User: What is the target, and where does this nanobody sit on it?

Target: MVRFKNRYFVVEIASARNKKLSALTPRDIQNLVLSSIANNFGDVGLGLMMQSLQVVYYNATTRLAVVRGSRDYATCIQACLTFITEAQHQDIKCETLQICGSSRTCKDSLLTLSNRQIVAGKLNPTIRTEIIQDIESKDL

Starting nanobody: QVQLVESGGGLVQPGRSLRLSCAASGYSLRYLDMAWYRQAPGKQRELVASIDTDGGTKYADSVKGRFTISRDNGKNTVYLQMNSLKPEDTAVYYCNVGAGAYWGQGTQVTVSS

Predicted structure:
Amino acid sequence: MVRFKNRYFVVEIASARNKKLSALTPRDIQNLVLSSIANNFGDVGLGLMMQSLQVVYYNATTRLAVVRGSRDYATCIQACLTFITEAQHQDIKCETLQICGSSRTCKDSLLTLSNRQIVAGKLNPTIRTEIIQDIESKDL
Amino acid sequence: QVQLVESGGGLVQPGRSLRLSCAASGYSLRYLDMAWYRQAPGKQRELVASIDTDGGTKYADSVKGRFTISRDNGKNTVYLQMNSLKPEDTAVYYCNVGAGAYWGQGTQVTVSS
């Protein structure tokens, strides 16, 4: 059994049109990432990078996603995330806010970033408990 | 870089059928979800049908029961079988890979008497 050394990419997904982005699912985001890799690195690159690549978290309210991938391909994965500029025929931007080396650090980052949105008035504080439970329940 | 080529469009009478194809080159479709969209003049592109990597499908309400999406990973191709065509199905049909920015050039379907 080979142990993969992983990186967790904490990504904010934004739409310029503020429309229906909440309809994205982790599977949709997985497809966006895989298609970006395939387009930029071809079948060989896709085959190498996809083995350990998975979207392990997405919350449509915070618009935060976590992509888990191989440390060996971290720079390539980060570049491919930047190249995602459209979903559901709408302009989007994927911004990597933090890259974490462990699931614990990733959960801490998600909690910090989500709370930052509440404090900034972007989200209603009444959902704080739901967001915390959502993050803590995930097996990253 | 991925290339998607749609074919099979044309002018047909109402009630007839067409089969659209979307062939991909540059990489394998087997690991990606695929969709057909359509766009009538002056309208936004709308989802017509999608198919996931396990064969699960979704359809717009306006085409349920008439259209069937399928995939053939061996031919790296996605199909849209369009039965019982109506004038309101007139549009340019586009295939899309991976829910992203990768589209074919489109194939025109015109349904008229």

Expert: The target is POP5, a protein subunit of ribonuclease P/MRP, from Saprolegniaceae. The site spans a mostly helical surface from R27 to M50 and a loop from T85 to H89. All structures and binding outcomes here are computer predictions, not measurements. Numbering is sequential along each chain, with no antibody scheme.

User: The first round changes the binder's Y to S at position 27, in CDR1, and Y to I at position 102, in CDR3. Y27 rests on target A38, and Y102 on target S35 and N39. How does binding shift, if at all?

Expert: Predicted binding shifts upward, and this becomes the running best. Both positions keep their contacts, and S27 adds a hydrogen bond to target D43, whose carboxylate suits a hydroxyl. Binder V2 gains contact with target A38. A backbone hydrogen bond forms between binder A99 and target Q88, while one between binder G98 and target L32 disappears. This round alone cannot credit either substitution.

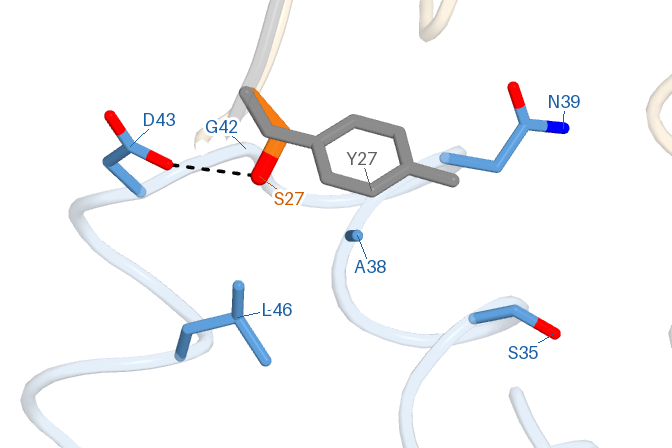
Y to S at position 27 near target A38 and D43, with the old side chain gray, the new one orange and target residues blue. In every panel, a dashed line is a polar contact in that particular model; the text follows the consensus of the predictions, so the two can differ.

User: Next come S to G at position 27 and D to G at position 33, also in CDR1. S27 contacts target A38 and D43; D33 has a salt bridge with target R27 and hydrogen bonds to target N31. How does affinity compare with the running best?

Expert: It is predicted to fall far short, with no reliable bound arrangement. Removing both polar side chains, or loosening the loop with glycines, could be responsible.

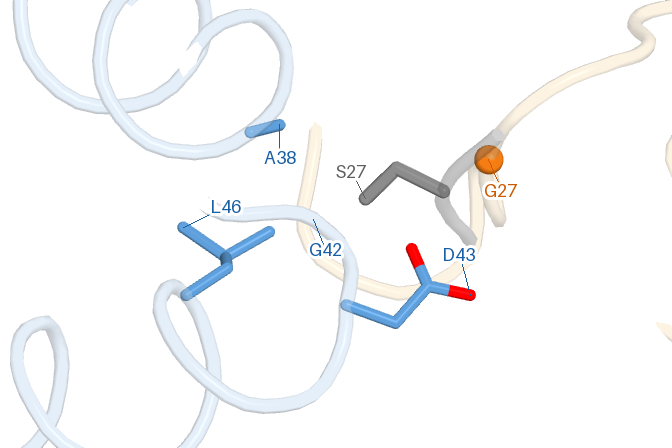
S to G at position 27, with target A38, G42, D43 and L46.

User: Take Y to L at position 31, in CDR1, and I to L at position 102. Y31 lies against target M50, and I102 against target S35 and N39. Which binds more tightly, this variant or the running best?

Expert: The running best, by a wide predicted margin. The variant cannot be placed with confidence, so contacts cannot tell us why.

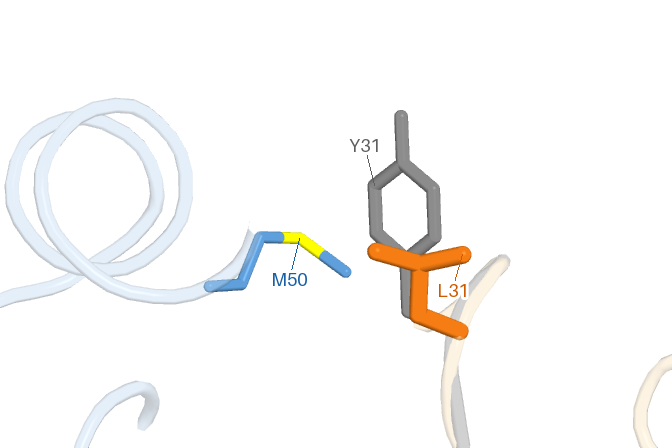
Y to L at position 31, overlaid on the earlier design's pose beside target M50.

User: Consider T to V at position 53, in CDR2, and A to F at position 99, in CDR3. T53 hydrogen-bonds to target R27, and A99 pairs backbones with target Q88. Is it true that binding would be unaffected?

Expert: Yes, predicted binding is essentially unaffected, and neither is kept. V53 only grazes R27. F99 retains the backbone bond and leans on Q88, while binder W103 gains packing against target E86. Both substitutions may be neutral, or they may offset each other.

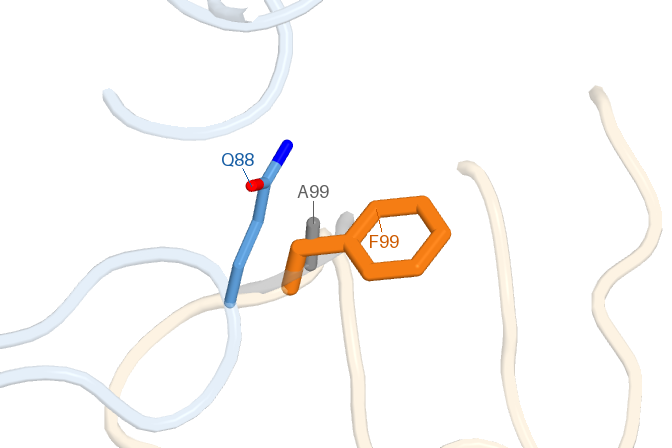
A to F at position 99, with target Q88.

User: Binder D52, in CDR2, hardly reaches target R27. Does D to N at position 52 raise, lower or preserve binding?

Expert: It preserves computed binding and is not carried forward. N52 settles against R27, but the charge at this position seems to matter little.

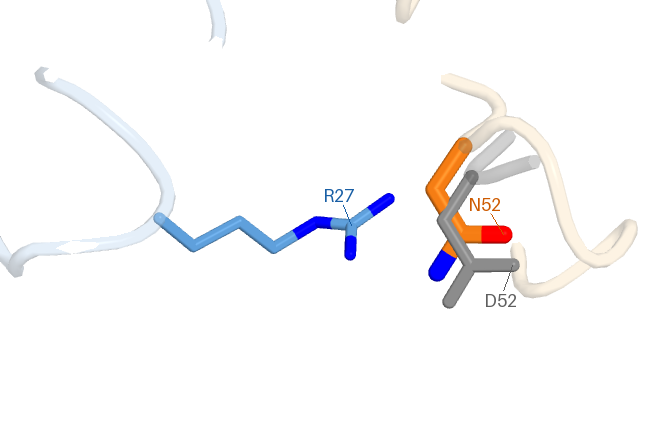
D to N at position 52, with target R27.

User: How does binding shift, if at all, with D to T at position 33, replacing the aspartate that holds target R27 and N31?

Expert: It shifts sharply downward in the prediction. T33 keeps packing and a hydrogen bond with N31, but loses the backbone bond and the salt bridge. R27 pairs with binder D52 instead and loses its bond to binder T53. That replacement bridge apparently cannot stand in for a carboxylate at 33.

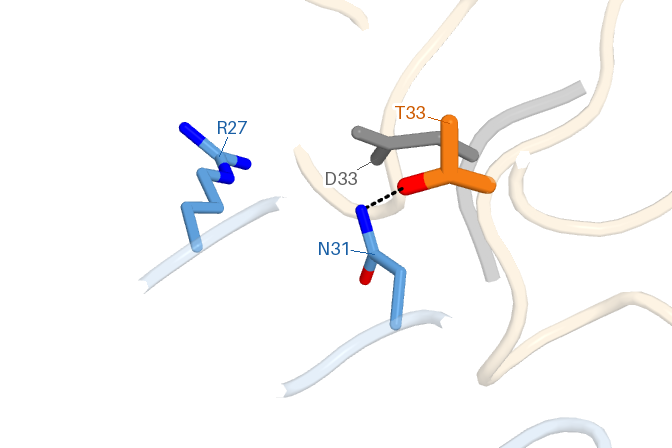
D to T at position 33, with target R27 and N31.

User: S to Y at position 27 restores the starting residue where serine contacts target A38 and D43. How does affinity compare with the running best?

Expert: Modelled affinity falls far short. Tyrosine still touches A38 but has no bond to D43. Binder V2 loses contact with A38 and binder I102 with target N39, although binder A99 gains target D28 and L32. This isolates serine's value, probably as a small residue that places its hydroxyl beside D43.

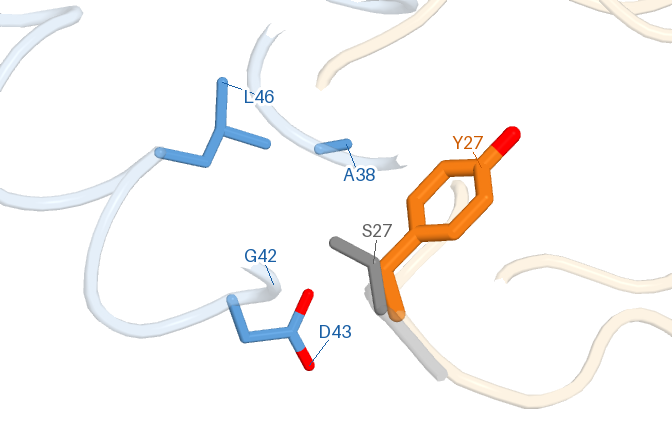
S to Y at position 27, with target A38, G42, D43 and L46.

User: D to H at position 33 replaces the binder's partner for target R27 and N31. Which binds more tightly, the variant or the running best?

Expert: The running best is predicted to bind far more tightly, and the variant has no dependable pose. Histidine, bulkier and mostly neutral, presumably cannot pair with arginine as aspartate does.

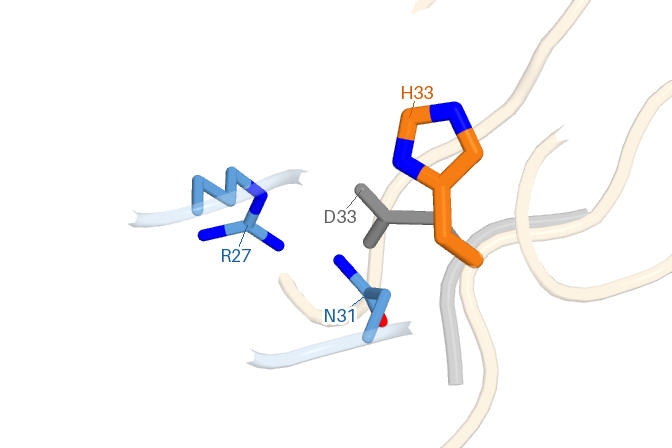
D to H at position 33, overlaid on the earlier design's pose beside target R27 and N31.

User: Would Y to L at position 31 alone, where tyrosine meets target M50, leave binding unaffected?

Expert: No, binding is expected to drop. L31 touches both target L46 and M50, but binder S27 loses its packing against target A38, and binder D33 its backbone bond to target N31. Leucine may seat CDR1 less well despite its extra contact.

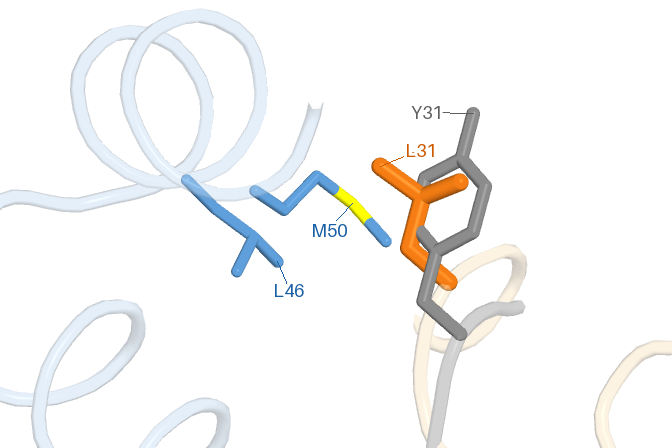
Y to L at position 31, with target L46 and M50.

User: This round pairs S to T at position 27 with D to G at position 33. The serine contacts target A38 and D43, the aspartate target R27 and N31. Is binding raised, lowered or preserved?

Expert: Predicted binding is greatly lowered. T27 merely brushes target A38, D43 and L46, and G33 keeps only the backbone bond to N31. Target R27 again trades binder T53 for D52. Both weakened sites may contribute, in unknown shares.

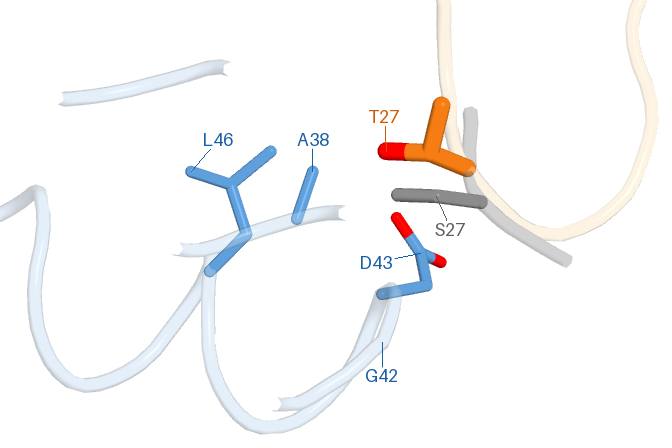
S to T at position 27, with target A38, G42, D43 and L46.

User: In CDR3, A101 sits against target E86, and I102 against target S35 and N39. Does binding shift with A to R at position 101 and I to Q at position 102?

Expert: Computed binding shifts steeply downward, and no trustworthy pose emerges. Arginine near glutamate looks attractive, but it may not fit, or glutamine may pack less well than isoleucine. The two cannot be separated here.

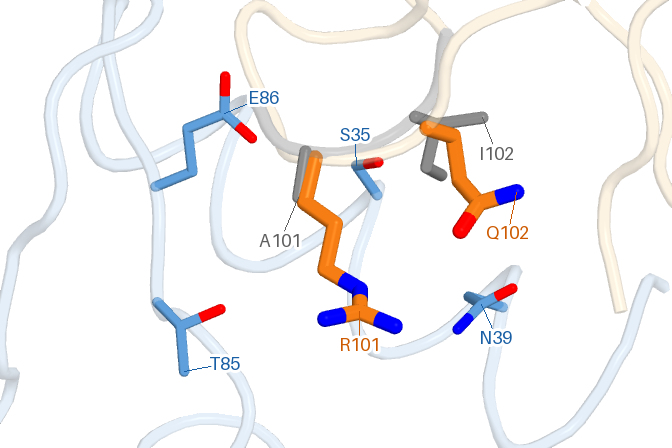
A to R at position 101 and I to Q at position 102, with target S35, N39, T85 and E86.

User: T to F at position 53 replaces a hydrogen-bond partner of target R27. How does affinity compare with the running best?

Expert: It falls short in the prediction. F53 lies against R27 without the hydrogen bond, and R27 forms a salt bridge with binder D52. The ring may crowd the arginine.

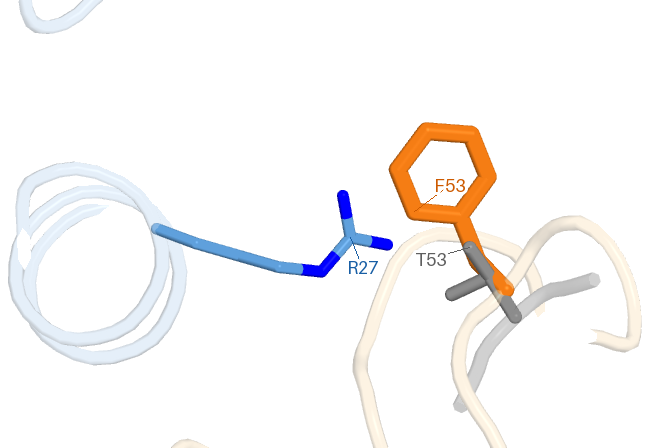
T to F at position 53, with target R27.

User: T to Q at position 53 replaces that same partner of target R27. Which binds more tightly, this or the running best?

Expert: Neither; their predicted binding looks equivalent, so threonine stays. Q53 scarcely contacts R27, suggesting that the hydrogen bond is dispensable.

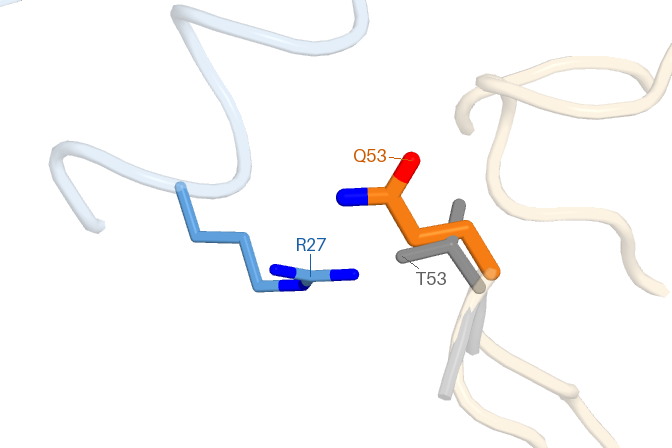
T to Q at position 53, with target R27.

User: Binder L32, in CDR1, rests on target L34 and S35. Is it true that L to I at position 32 would leave binding unaffected?

Expert: No, binding is predicted to rise, and this becomes the running best. I32 keeps L34 and exchanges S35 for target N31, while binder A99 gains packing against target Q88. Branching closer to the backbone may fit this helix better.

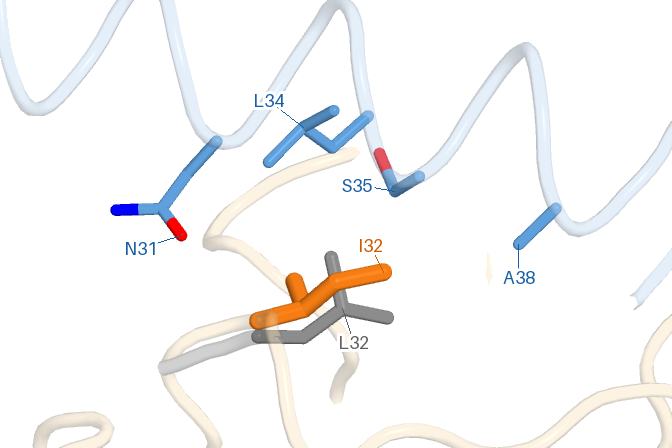
L to I at position 32, with target N31, L34, S35 and A38.

User: Does Y to F at position 31, where tyrosine touches target M50, raise, lower or preserve binding?

Expert: It lowers modelled binding. F31 still touches M50, so the contacts do not explain the drop, though it suggests a role for the hydroxyl.

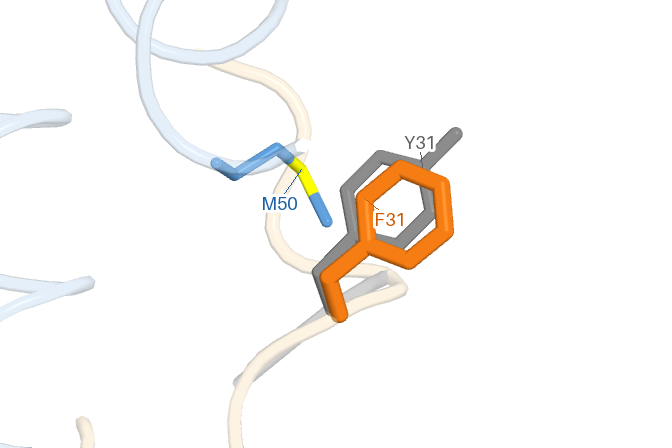
Y to F at position 31, with target M50.

User: How does binding shift, if at all, with T to Y at position 53, where threonine hydrogen-bonds to target R27?

Expert: It is predicted to shift far downward, leaving the binder's placement uncertain. Alongside phenylalanine, this suggests that rigid, bulky rings fit poorly here.

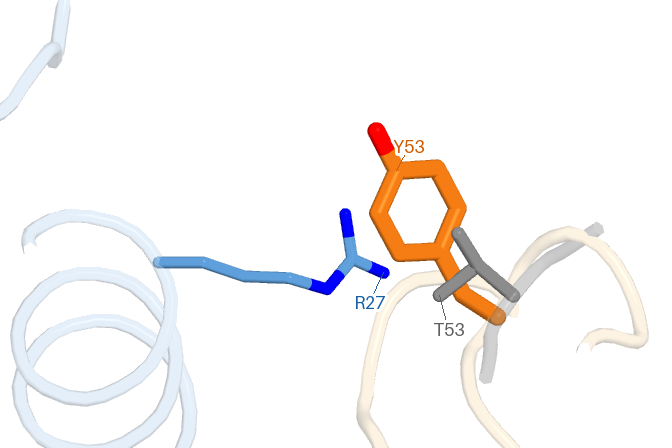
T to Y at position 53, overlaid on the earlier design's pose beside target R27.

User: Which design is best overall?

Expert: The one carrying Y to S at position 27, L to I at position 32 and Y to I at position 102. Its predicted binding is far better than the starting design's, and its interface is modelled with confidence.

Final nanobody: QVQLVESGGGLVQPGRSLRLSCAASGSSLRYIDMAWYRQAPGKQRELVASIDTDGGTKYADSVKGRFTISRDNGKNTVYLQMNSLKPEDTAVYYCNVGAGAIWGQGTQVTVSS

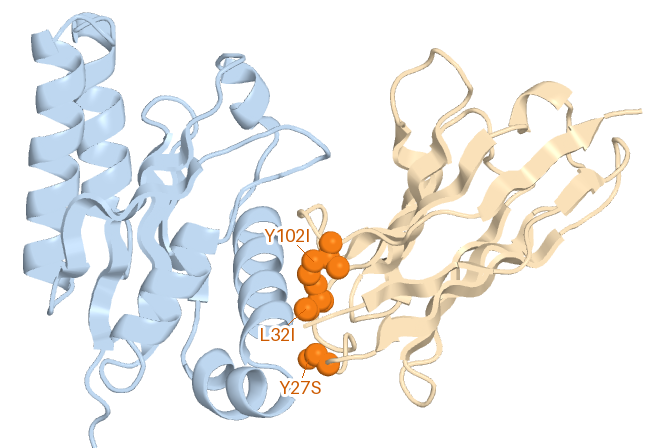
The final complex, with the target pale blue, the binder pale orange and side chains that differ from the start as orange spheres.

User: What does this target want from a binder?

Expert: In CDR1, the predictions favor a small hydrogen-bonding serine at 27 for target D43, tyrosine at 31 for target M50, isoleucine at 32 for target N31 and L34, and a negatively charged aspartate at 33 for target R27 and N31.

In CDR3, the favored design pairs the backbone of A99 with target Q88, sets a small A101 against target E86 and lays I102 on target S35 and N39, though none of these was varied alone. Binder framework residues V2, R45 and W103 complete the interface.

The predictions tolerate asparagine at binder position 52 and glutamine at 53. They argue against aromatic rings at 53, tyrosine at 27, leucine or phenylalanine at 31, and giving up the aspartate at 33.